# Side-chain changes in an antibody against a Lysobacter secreted protein

The target was a secreted protein from Lysobacter sp., possibly a single domain of it. The site comprised a face of beta strands and the adjoining loops, mixing aromatic, aliphatic and charged side chains.

Target: MTSKLLSALSTAVLGVAALGQSAPAQAGNVSNAQLSCYIDTYAYDYATIGECTGVWTPGTANNPSQAVFQVVGLTAGSYTFYWTDMSTGQVGVCGTNSISCLRSIRVNQFKTVRVTVIDNATGASKTVSATAEFLDGWN

Starting antibody Fv: VH: EVKLVESGGGLVKPGGSLKLSCTASGIIISRGRMSWVRQIPEKRLEWVASINLYSITNYPDSVKGRFTISRDNVRNILYLQMSSLRSEDTALYYCARGWSMDYWGQGTLVTVSS VL: DIVMTQAAFSNPVTLGTSASISCRSTKSSEELGDDNSLYWYLQKPGQSPQLLIYQNYYRYSGVPDRFSSSGSGTDFTLRISRVEAEDVGVYYCAQVLVDPTTFGGGTKLEIK

In silico complex, binder last:
């Protein structure tokens, strides 16, 4: 269980969902935003904040595999996401409307990704990063 | 061996409700992303719901507010609760695992007809 | 939403020759951040879709090396060298980067 963030994750946040819905776009809150990641394998994946590790063995994952970066800790609201692949220096990856960013990752590679999250209603922003590492569990 | 088996499809009138199940073995559905994808016979595939390991759900506008994805992590069953069904919801409904959707069940047919 | 467009039928091919299947998106790979959002699936008659290519470049485990994917920007191509009878079916492209995940309409591979 990725317990640190599950309290924020599956909720459309407290109170917000109860208010429903013809109202103007609801202000969010970026102050608790964090960046979680995991390596998407056949086996048990572990999502962690700021740093995640996956292990390759034949039959458990493809090489390359997918490193999944997910913003967690947001309240209900409208947000814009600006992703940067810090490992390559490429800006503007993964689009501006995705709470997740997928990167290919090879055995013995790491990927660091940064995201700036902007609350569209208030203009508040927060920048967070995470590093995924994919290890060779065979050799 | 991974096995995904969908069930719960059937005939329902417009405006009705239906709950689909996907029973999984060989994987733990709470440890990855799971999706529902539908296919109108001989036509395109449409992703209609996902739930990730954080229990965050997502839907396209075509079904948002009418469909709810959920799971029972003890029994390893994925669900799709469908309400306010329309004729355009008639399709074969698959569950699929992972971001790559690299494993699919055989599908369960939902027919919405008066 | 990102629209993925495919022709409904390929040009018919003779067994043992090459086939190409095109996919076009309404957003370029540069707008999506890179080329690794594109996926290819095959649905053989009477079967569920199966993954062929993930992240535009990589064959899924067990997929023969006669399948390959190329392209960038808005235009992508799945190439099948030495087409075999078992390759008959409908080929779908998909983008997985931005929700909603969207699929092309499918291209049916036809054998002469």
């Amino acid at each position: 269980m990725t317990s640190k963030l599950l309290s924020a994750l599956s909720t459309a946040v407290l109170g917000v969902a109860a208010l429903g819905q013809s109202a103007p776009a609801q202000a969010g809150n970026v102050s608790n935003a964090q960046l979680s990641c995991y390596i998407d394998t056949y086996a048990y994946d572990y999502a962690t904040i700021g740093e995640c590790t996956g292990v390759w063995t034949p039959g458990t994952a493809n090489n390359p595999s997918q490193a999944v970066f997910q913003v967690v800790g947001l309240t209900a609201g409208s947000y814009t996401f600006y992703w940067t692949d810090m490992s390559t220096g490429q800006v503007g990856v993964c689009g501006t409307n995705s709470i997740s960013c997928l990167r290919s990752i090879r055995v013995n590679q790491f990927k660091t990704v940064r995201v700036t999250v902007i609350d569209n209603a208030t203009g508040a922003s927060k920048t967070v990063s995470a590093t995924a590492e994919f290890l060779d569990g065979w050799n | 061996e991974v096995k995904l088996v969908e069930s719960g499809g059937g005939l329902v009138k417009p405006g009705g409700s239906l709950k689909l199940s996907c029973t999984a073995s060989g994987i733990i559905i709470s440890r990855g992303r799971m999706s529902w994808v539908r296919q109108i016979p001989e036509k395109r595939l449409e992703w209609v719901a996902s739930i990730n390991l954080y229990s965050i759900t997502n839907y396209p506008d075509s079904v948002k507010g009418r469909f709810t994805i959920s799971r029972d992590n003890v029994r390893n069953i994925l669900y799709l609760q469908m309400s306010s069904l329309r004729s355009e919801d008639t399709a074969l409904y698959y569950c699929a695992r992972g971001w790559s959707m690299d494993y699919w069940g055989q599908g369960t047919l939902v027919t919405v007809s008066s | 939403d990102i629209v993925m467009t495919q022709a409904a039928f390929s040009n018919p091919v003779t067994l043992g020759t090459s086939a190409s299947i095109s996919c076009r998106s309404t957003k370029s790979s540069e707008e999506l951040g890179d080329d690794n959002s594109l996926y290819w699936y095959l649905q053989k008659p009477g079967q569920s879709p199966q993954l062929l290519i993930y992240q535009n470049y990589y064959r899924y485990s067990g997929v023969p090396d006669r399948f390959s994917s190329s392209g960038s920007g808005t235009d992508f191509t799945l190439r099948i060298s030495r087409v075999e009878a078992e390759d008959v079916g409908v080929y779908y492209c998909a983008q997985v980067l931005v929700d909603p995940t969207t699929f092309g309409g499918g291209t049916k591979l036809e054998i002469k």

All structures and binding outcomes here came from computation, not experiment. Each candidate was compared with the parent, the best design up to that point. Numbering is sequential along each chain; antibody residues are labelled heavy or light, and unlabelled residues belong to the target.

## 1. Heavy 97 and light 30, 58 and 60

This candidate had glycine in place of heavy Arg97, arginine in place of light Glu30 and light Tyr58, and serine in place of light Tyr60. Heavy Arg97 had rested on Tyr42, light Tyr58 on Pro64, and light Tyr60 on Tyr42 and Asn62; light Glu30 had grazed Gly92.

Next to the parent, it was predicted to bind far worse. No reliable pose emerged, so the cause was uncertain, although stripping two partners from Tyr42 may have contributed.

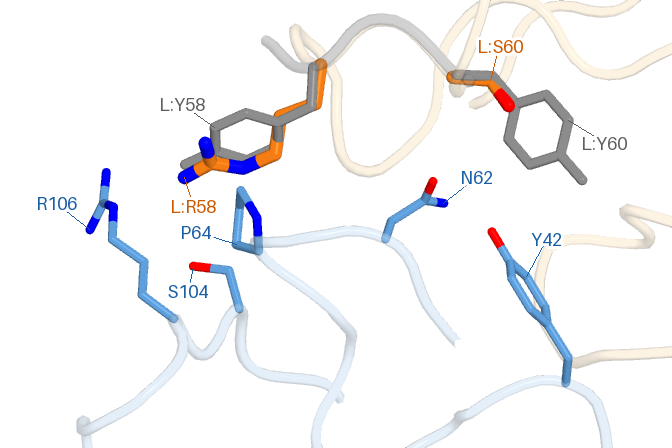
Light Tyr58 to arginine and light Tyr60 to serine near Tyr42, Asn62 and Pro64, with old side chains gray, new ones orange and target residues blue. Here and below, any dashes link polar atoms that lie close in one sampled model; the description keeps to bonds found in a majority of the models.

## 2. Heavy 53 and light 35

Isoleucine stood in place of heavy Leu53, which contacted Tyr38 and Ala47, and glutamate in place of light Asp35, which had no stable partner.

Predicted affinity turned out higher, and this became the parent. The isoleucine added Asp45 to its contacts, while the glutamate formed salt bridges with Arg103 and Lys111 despite lying near Asp85. Its extra methylene plausibly brought those charges within reach, though neither mutation was tested alone.

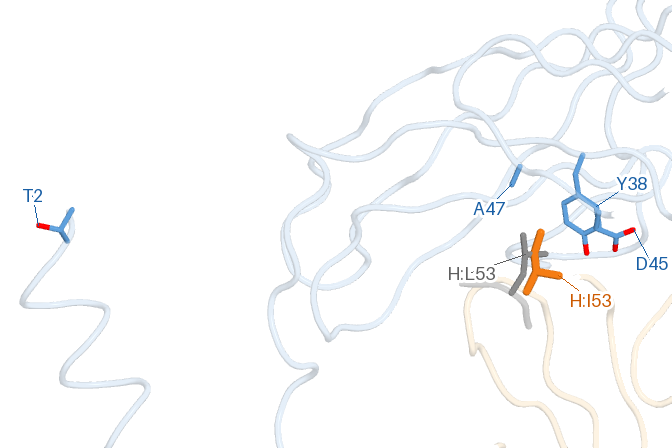
Heavy Leu53 to isoleucine beside Tyr38, Asp45 and Ala47.

## 3. Heavy 54

Tryptophan was put in place of heavy Tyr54, a CDR-H2 residue that hydrogen-bonded to Ser36 and lay against Tyr38, Ala47, Gln70 and Val72.

The computed call was better binding, and the mutation was kept. The indole preserved those contacts and reached Val68, although some neighbouring contacts with Ala43 and Asp45 lapsed. A more hydrophobic side chain probably suited this largely nonpolar patch.

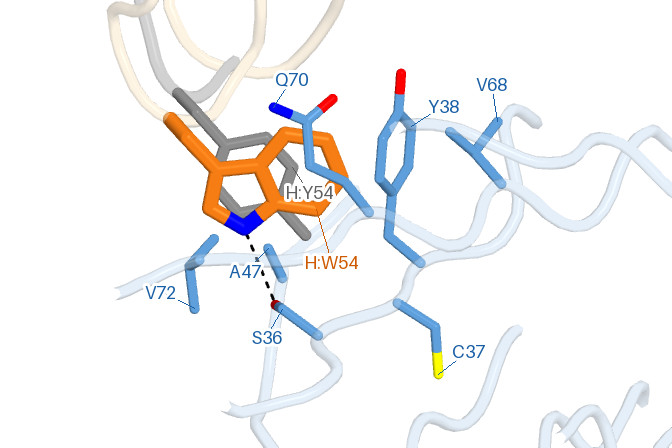
Heavy Tyr54 to tryptophan among Ser36, Tyr38, Val68 and Val72.

## 4. Light 34 and 58

Phenylalanine went in place of light Asp34, a salt-bridge partner of Arg103, and asparagine in place of light Tyr58, which contacted Pro64 and hydrogen-bonded to Ser104.

Against the parent, modelled binding was far worse. The phenylalanine found no lasting contact, and the asparagine retained only Pro64. Trading a charge pair for an unpartnered hydrophobic ring may have been costly, even with light Glu35 bridging to Arg103.

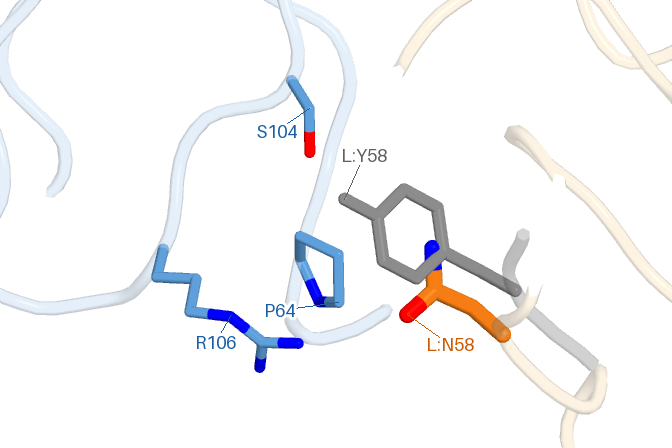
Light Tyr58 to asparagine near Pro64, Ser104 and Arg106.

## 5. Heavy 56 and 99

Leucine was placed instead of heavy Ile56, which skimmed Gln70, and tyrosine instead of heavy Trp99. That CDR-H3 tryptophan hydrogen-bonded to Tyr38, bound Asp40 through its backbone, and packed against Val68 and Leu102.

Expected affinity rose, and both mutations were carried forward. The leucine settled onto Gln70; the tyrosine lost the Tyr38 bond but kept the rest and leaned on Asp40. The pose also shifted, and light Asp34 lost its salt bridge, so the gain may have reflected an altered overall fit.

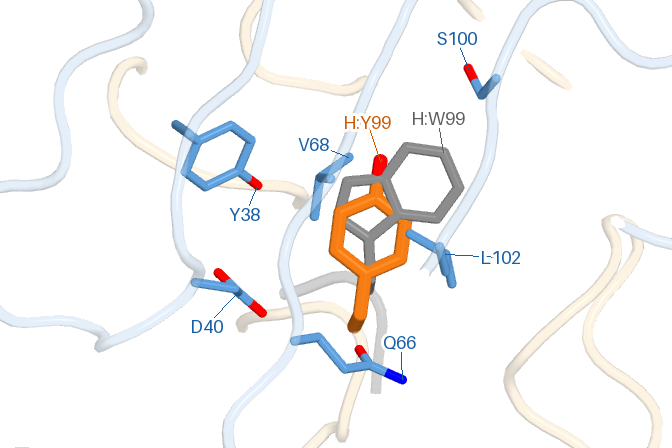
Heavy Trp99 to tyrosine near Tyr38, Asp40, Val68 and Leu102.

## 6. Light 34 and 58

This candidate had glutamine in place of light Asp34, now only brushing Gln90, and asparagine in place of light Tyr58, now touching Pro64 and hydrogen-bonding to Arg106.

The prediction was no real difference, and the parent stood. The glutamine contacted Cys94, as did the backbone of light Gly33, while the Arg106 bond disappeared. Without its salt bridge, light Asp34 apparently had little to lose.

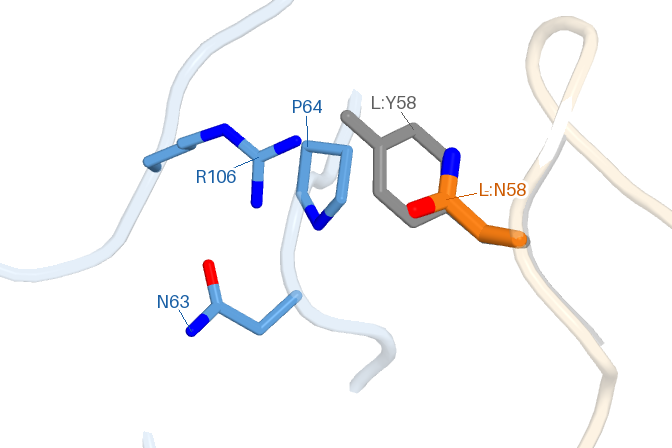
Light Tyr58 to asparagine near Asn63, Pro64 and Arg106.

## 7. Heavy 52 and 99

Phenylalanine went in place of heavy Asn52, a hydrogen-bond partner of Gln70, and asparagine in place of heavy Tyr99, which lay on Asp40, Val68 and Leu102.

Beside the parent, this variant was predicted to bind far worse. The phenylalanine touched Gln70 but could not hydrogen-bond. The asparagine gained a bond to Asp40, but both it and heavy Trp54 lost Val68. Uncovering that valine, losing the Gln70 bond, or both could have been responsible.

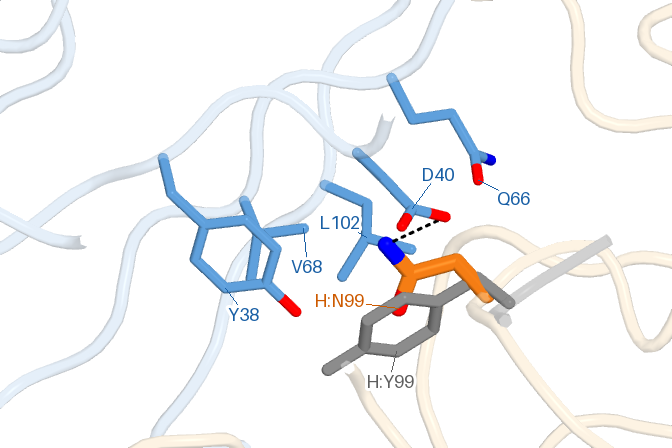
Heavy Tyr99 to asparagine near Asp40, Val68 and Leu102.

## 8. Light 32 and 58

Aspartate stood in place of light Leu32, marginally touching Cys94 and Arg103, and glutamate in place of light Tyr58, beside Pro64 and Arg106.

Computed affinity was essentially unchanged, and neither was kept. The aspartate formed a salt bridge with Arg103, as did light Asp34, and the glutamate formed one with Arg106. However, light Glu35 lost packing on Arg103 and Ser104, and light Asp34 approached the like-charged Asp85, perhaps cancelling the gains.

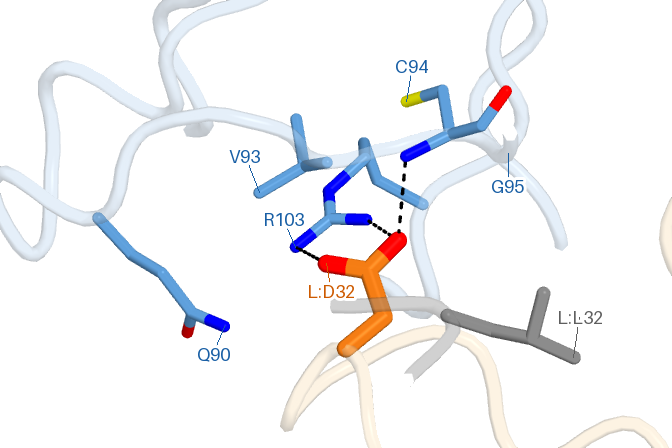
Light Leu32 to aspartate near Gln90, Val93, Cys94 and Arg103.

## 9. Light 58

Asparagine in place of light Tyr58, the CDR-L2 partner of Pro64 and Arg106, was the sole mutation.

The modelled call was no appreciable difference, leaving the parent in place. Pro64 contact survived and the Arg106 bond did not, suggesting that ring and bond were dispensable. This cast suspicion on the phenylalanine in candidate 4, although that candidate had a different parent.

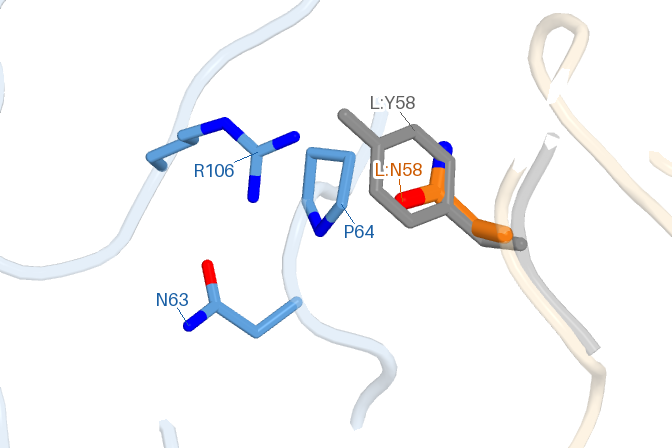
Light Tyr58 to asparagine beside Pro64 and Arg106.

## 10. Heavy 33 and 54, light 60 and 100

This candidate had lysine in place of heavy Arg33, leucine in place of heavy Trp54, phenylalanine in place of light Tyr60, and arginine in place of light Pro100. The tryptophan had spread from Ser36 to Val72, whereas heavy Arg33 only grazed Tyr38, light Tyr60 grazed Asn62, and light Pro100 had no steady partner.

Relative to the parent, it was predicted to bind better, and all four were kept. The leucine covered just Tyr38, Ala47 and Gln70, while the phenylalanine packed against Tyr42 and Asn62; the lysine and arginine made little or no contact. Heavy Asn52 gained a hydrogen bond to Tyr38, and heavy Arg31 made backbone bonds with Tyr44 and Asp45. The smaller leucine may have let these loops seat better, but no mutation was isolated.

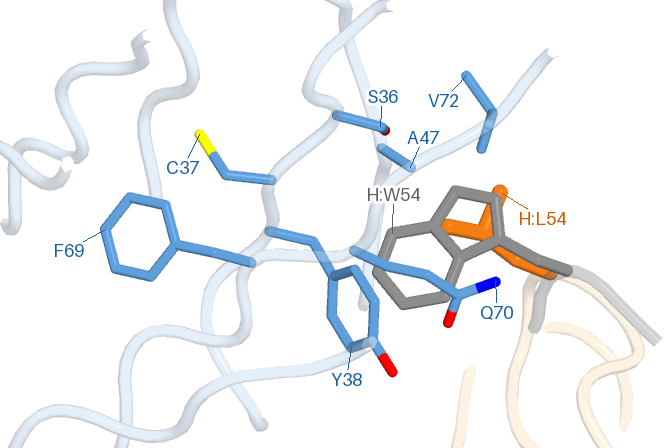
Heavy Trp54 to leucine near Ser36, Tyr38, Ala47 and Gln70.

## 11. Heavy 100

Valine was put in place of heavy Ser100, which hydrogen-bonded to Asn62 from CDR-H3.

Predicted affinity stayed about level, and the serine was retained. The valine only brushed Asp40 and Asn62, so the lost bond was probably worth little.

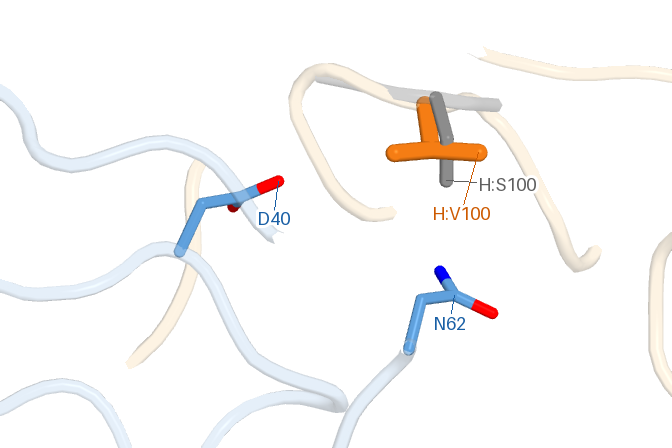
Heavy Ser100 to valine near Asp40 and Asn62.

## 12. Heavy 53 and light 34, 58 and 97

Phenylalanine went in place of heavy Ile53, which contacted Tyr38, Asp45, Tyr46 and Ala47, and tryptophan in place of light Tyr58, beside Pro64 and Arg106. Threonine replaced light Asp34 and arginine replaced light Leu97, both at the fringe near Leu102.

The computed call was worse binding. The phenylalanine lost Asp45 and Tyr46, the tryptophan lost Arg106, and the other two stayed peripheral. Heavy Arg31 also lost its backbone bond to Tyr44, so the bulkier ring at heavy 53 may have disturbed that loop.

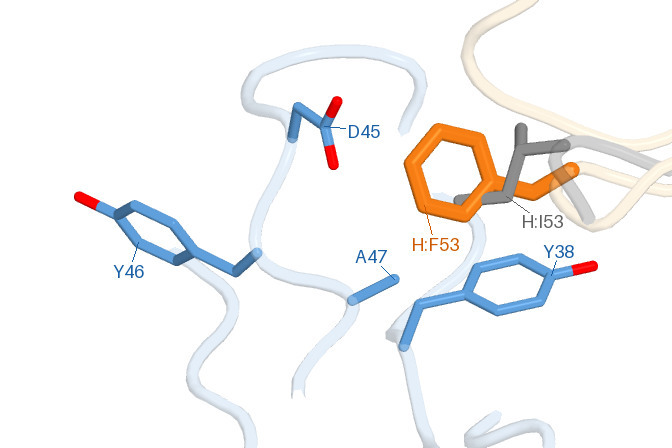
Heavy Ile53 to phenylalanine near Tyr38, Asp45, Tyr46 and Ala47.

## 13. Heavy 52 and 99, light 58 and 60

Tyrosine stood in place of heavy Asn52, bonded to Tyr38 and Gln70, and glycine in place of heavy Tyr99, which covered Asp40, Val68 and Leu102. Glutamate replaced light Tyr58, beside Pro64 and Arg106, and leucine replaced light Phe60, on Tyr42 and Asn62.

Next to the parent, expected binding was far worse. The tyrosine lost both hydrogen bonds, the glycine kept only its backbone bond to Asp40, and the leucine lost Tyr42. These losses presumably outweighed the glutamate's salt bridge with Arg106.

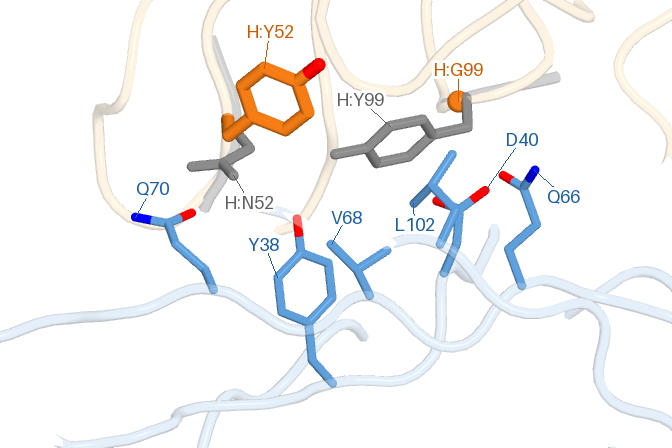
Heavy Tyr99 to glycine and heavy Asn52 to tyrosine near Tyr38, Asp40, Val68, Gln70 and Leu102.

## 14. Heavy 28 and light 58

This candidate had tryptophan in place of heavy Ile28, which skimmed Ala43, and arginine in place of light Tyr58, the partner of Pro64 and Arg106.

Modelled affinity turned out far lower. The tryptophan reached Tyr44, and the arginine kept Pro64 but placed a positive charge near Arg106. Repulsion was a plausible cause, consistent with candidate 1, though the tryptophan could not be excluded.

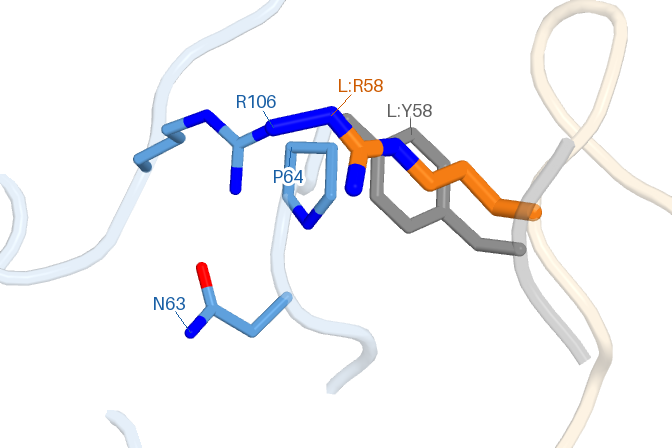
Light Tyr58 to arginine near Pro64 and Arg106.

## 15. Light 32 and 39

Tryptophan went in place of light Leu32, loosely touching Cys94 and Gly95, and leucine in place of light Tyr39, loosely touching Gln66.

The prediction was worse binding. The tryptophan remained marginal and the leucine had no stable partner, changes too small to explain the decline.

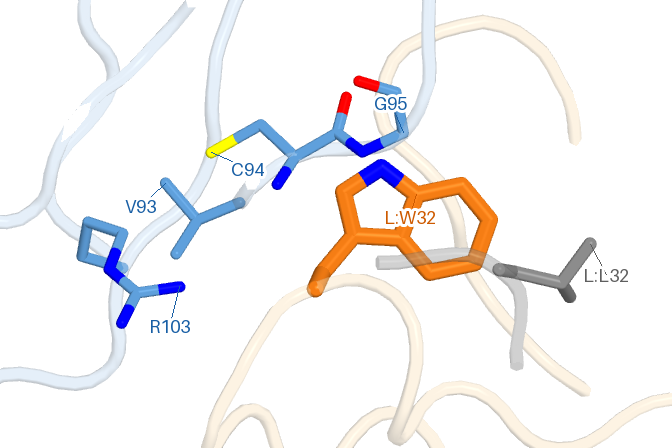
Light Leu32 to tryptophan near Cys94 and Gly95, with the old binder laid onto the new pose.

## The resulting design

Candidate 10 was the best overall, with a confidently modelled interface and far better predicted binding than the start. It carried heavy Lys33, Ile53, Leu54, Leu56 and Tyr99, and light Glu35, Phe60 and Arg100.

Final sequence: VH: EVKLVESGGGLVKPGGSLKLSCTASGIIISRGKMSWVRQIPEKRLEWVASINILSLTNYPDSVKGRFTISRDNVRNILYLQMSSLRSEDTALYYCARGYSMDYWGQGTLVTVSS VL: DIVMTQAAFSNPVTLGTSASISCRSTKSSEELGDENSLYWYLQKPGQSPQLLIYQNYYRFSGVPDRFSSSGSGTDFTLRISRVEAEDVGVYYCAQVLVDRTTFGGGTKLEIK

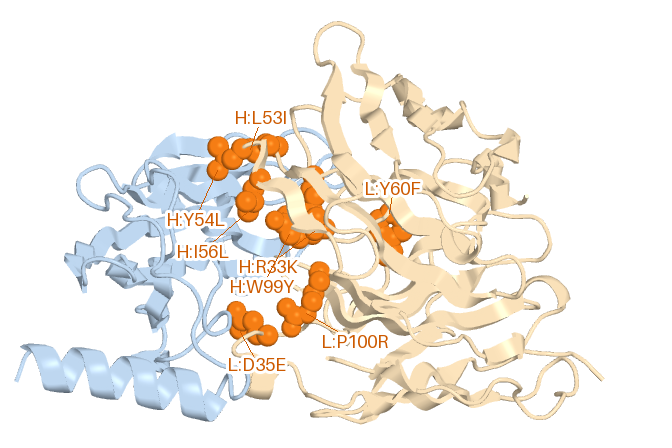
The final complex, with the target pale blue, the binder pale orange and side chains differing from the start as orange spheres.

## What the predictions favored

On the strand face, the predictions favored hydrophobic side chains at heavy 53, 54 and 56 against Tyr38, Ala47 and Gln70, a small hydrogen-bonding residue at heavy 52, and an aromatic at heavy 99 over Val68 and Leu102. Around the loops, they favored keeping Tyr42 covered by heavy Arg97 and an aromatic at light 60, and a glutamate at light 35 reaching Arg103 and Lys111. Further salt bridges brought no net predicted gain, and light 58 and heavy 100 tolerated some change.

The features to avoid, each seen only alongside other mutations, were rings at heavy 52 or 53, small residues at heavy 99, loss of packing on Tyr42, phenylalanine at light 34, and a positive charge at light 58 facing Arg106.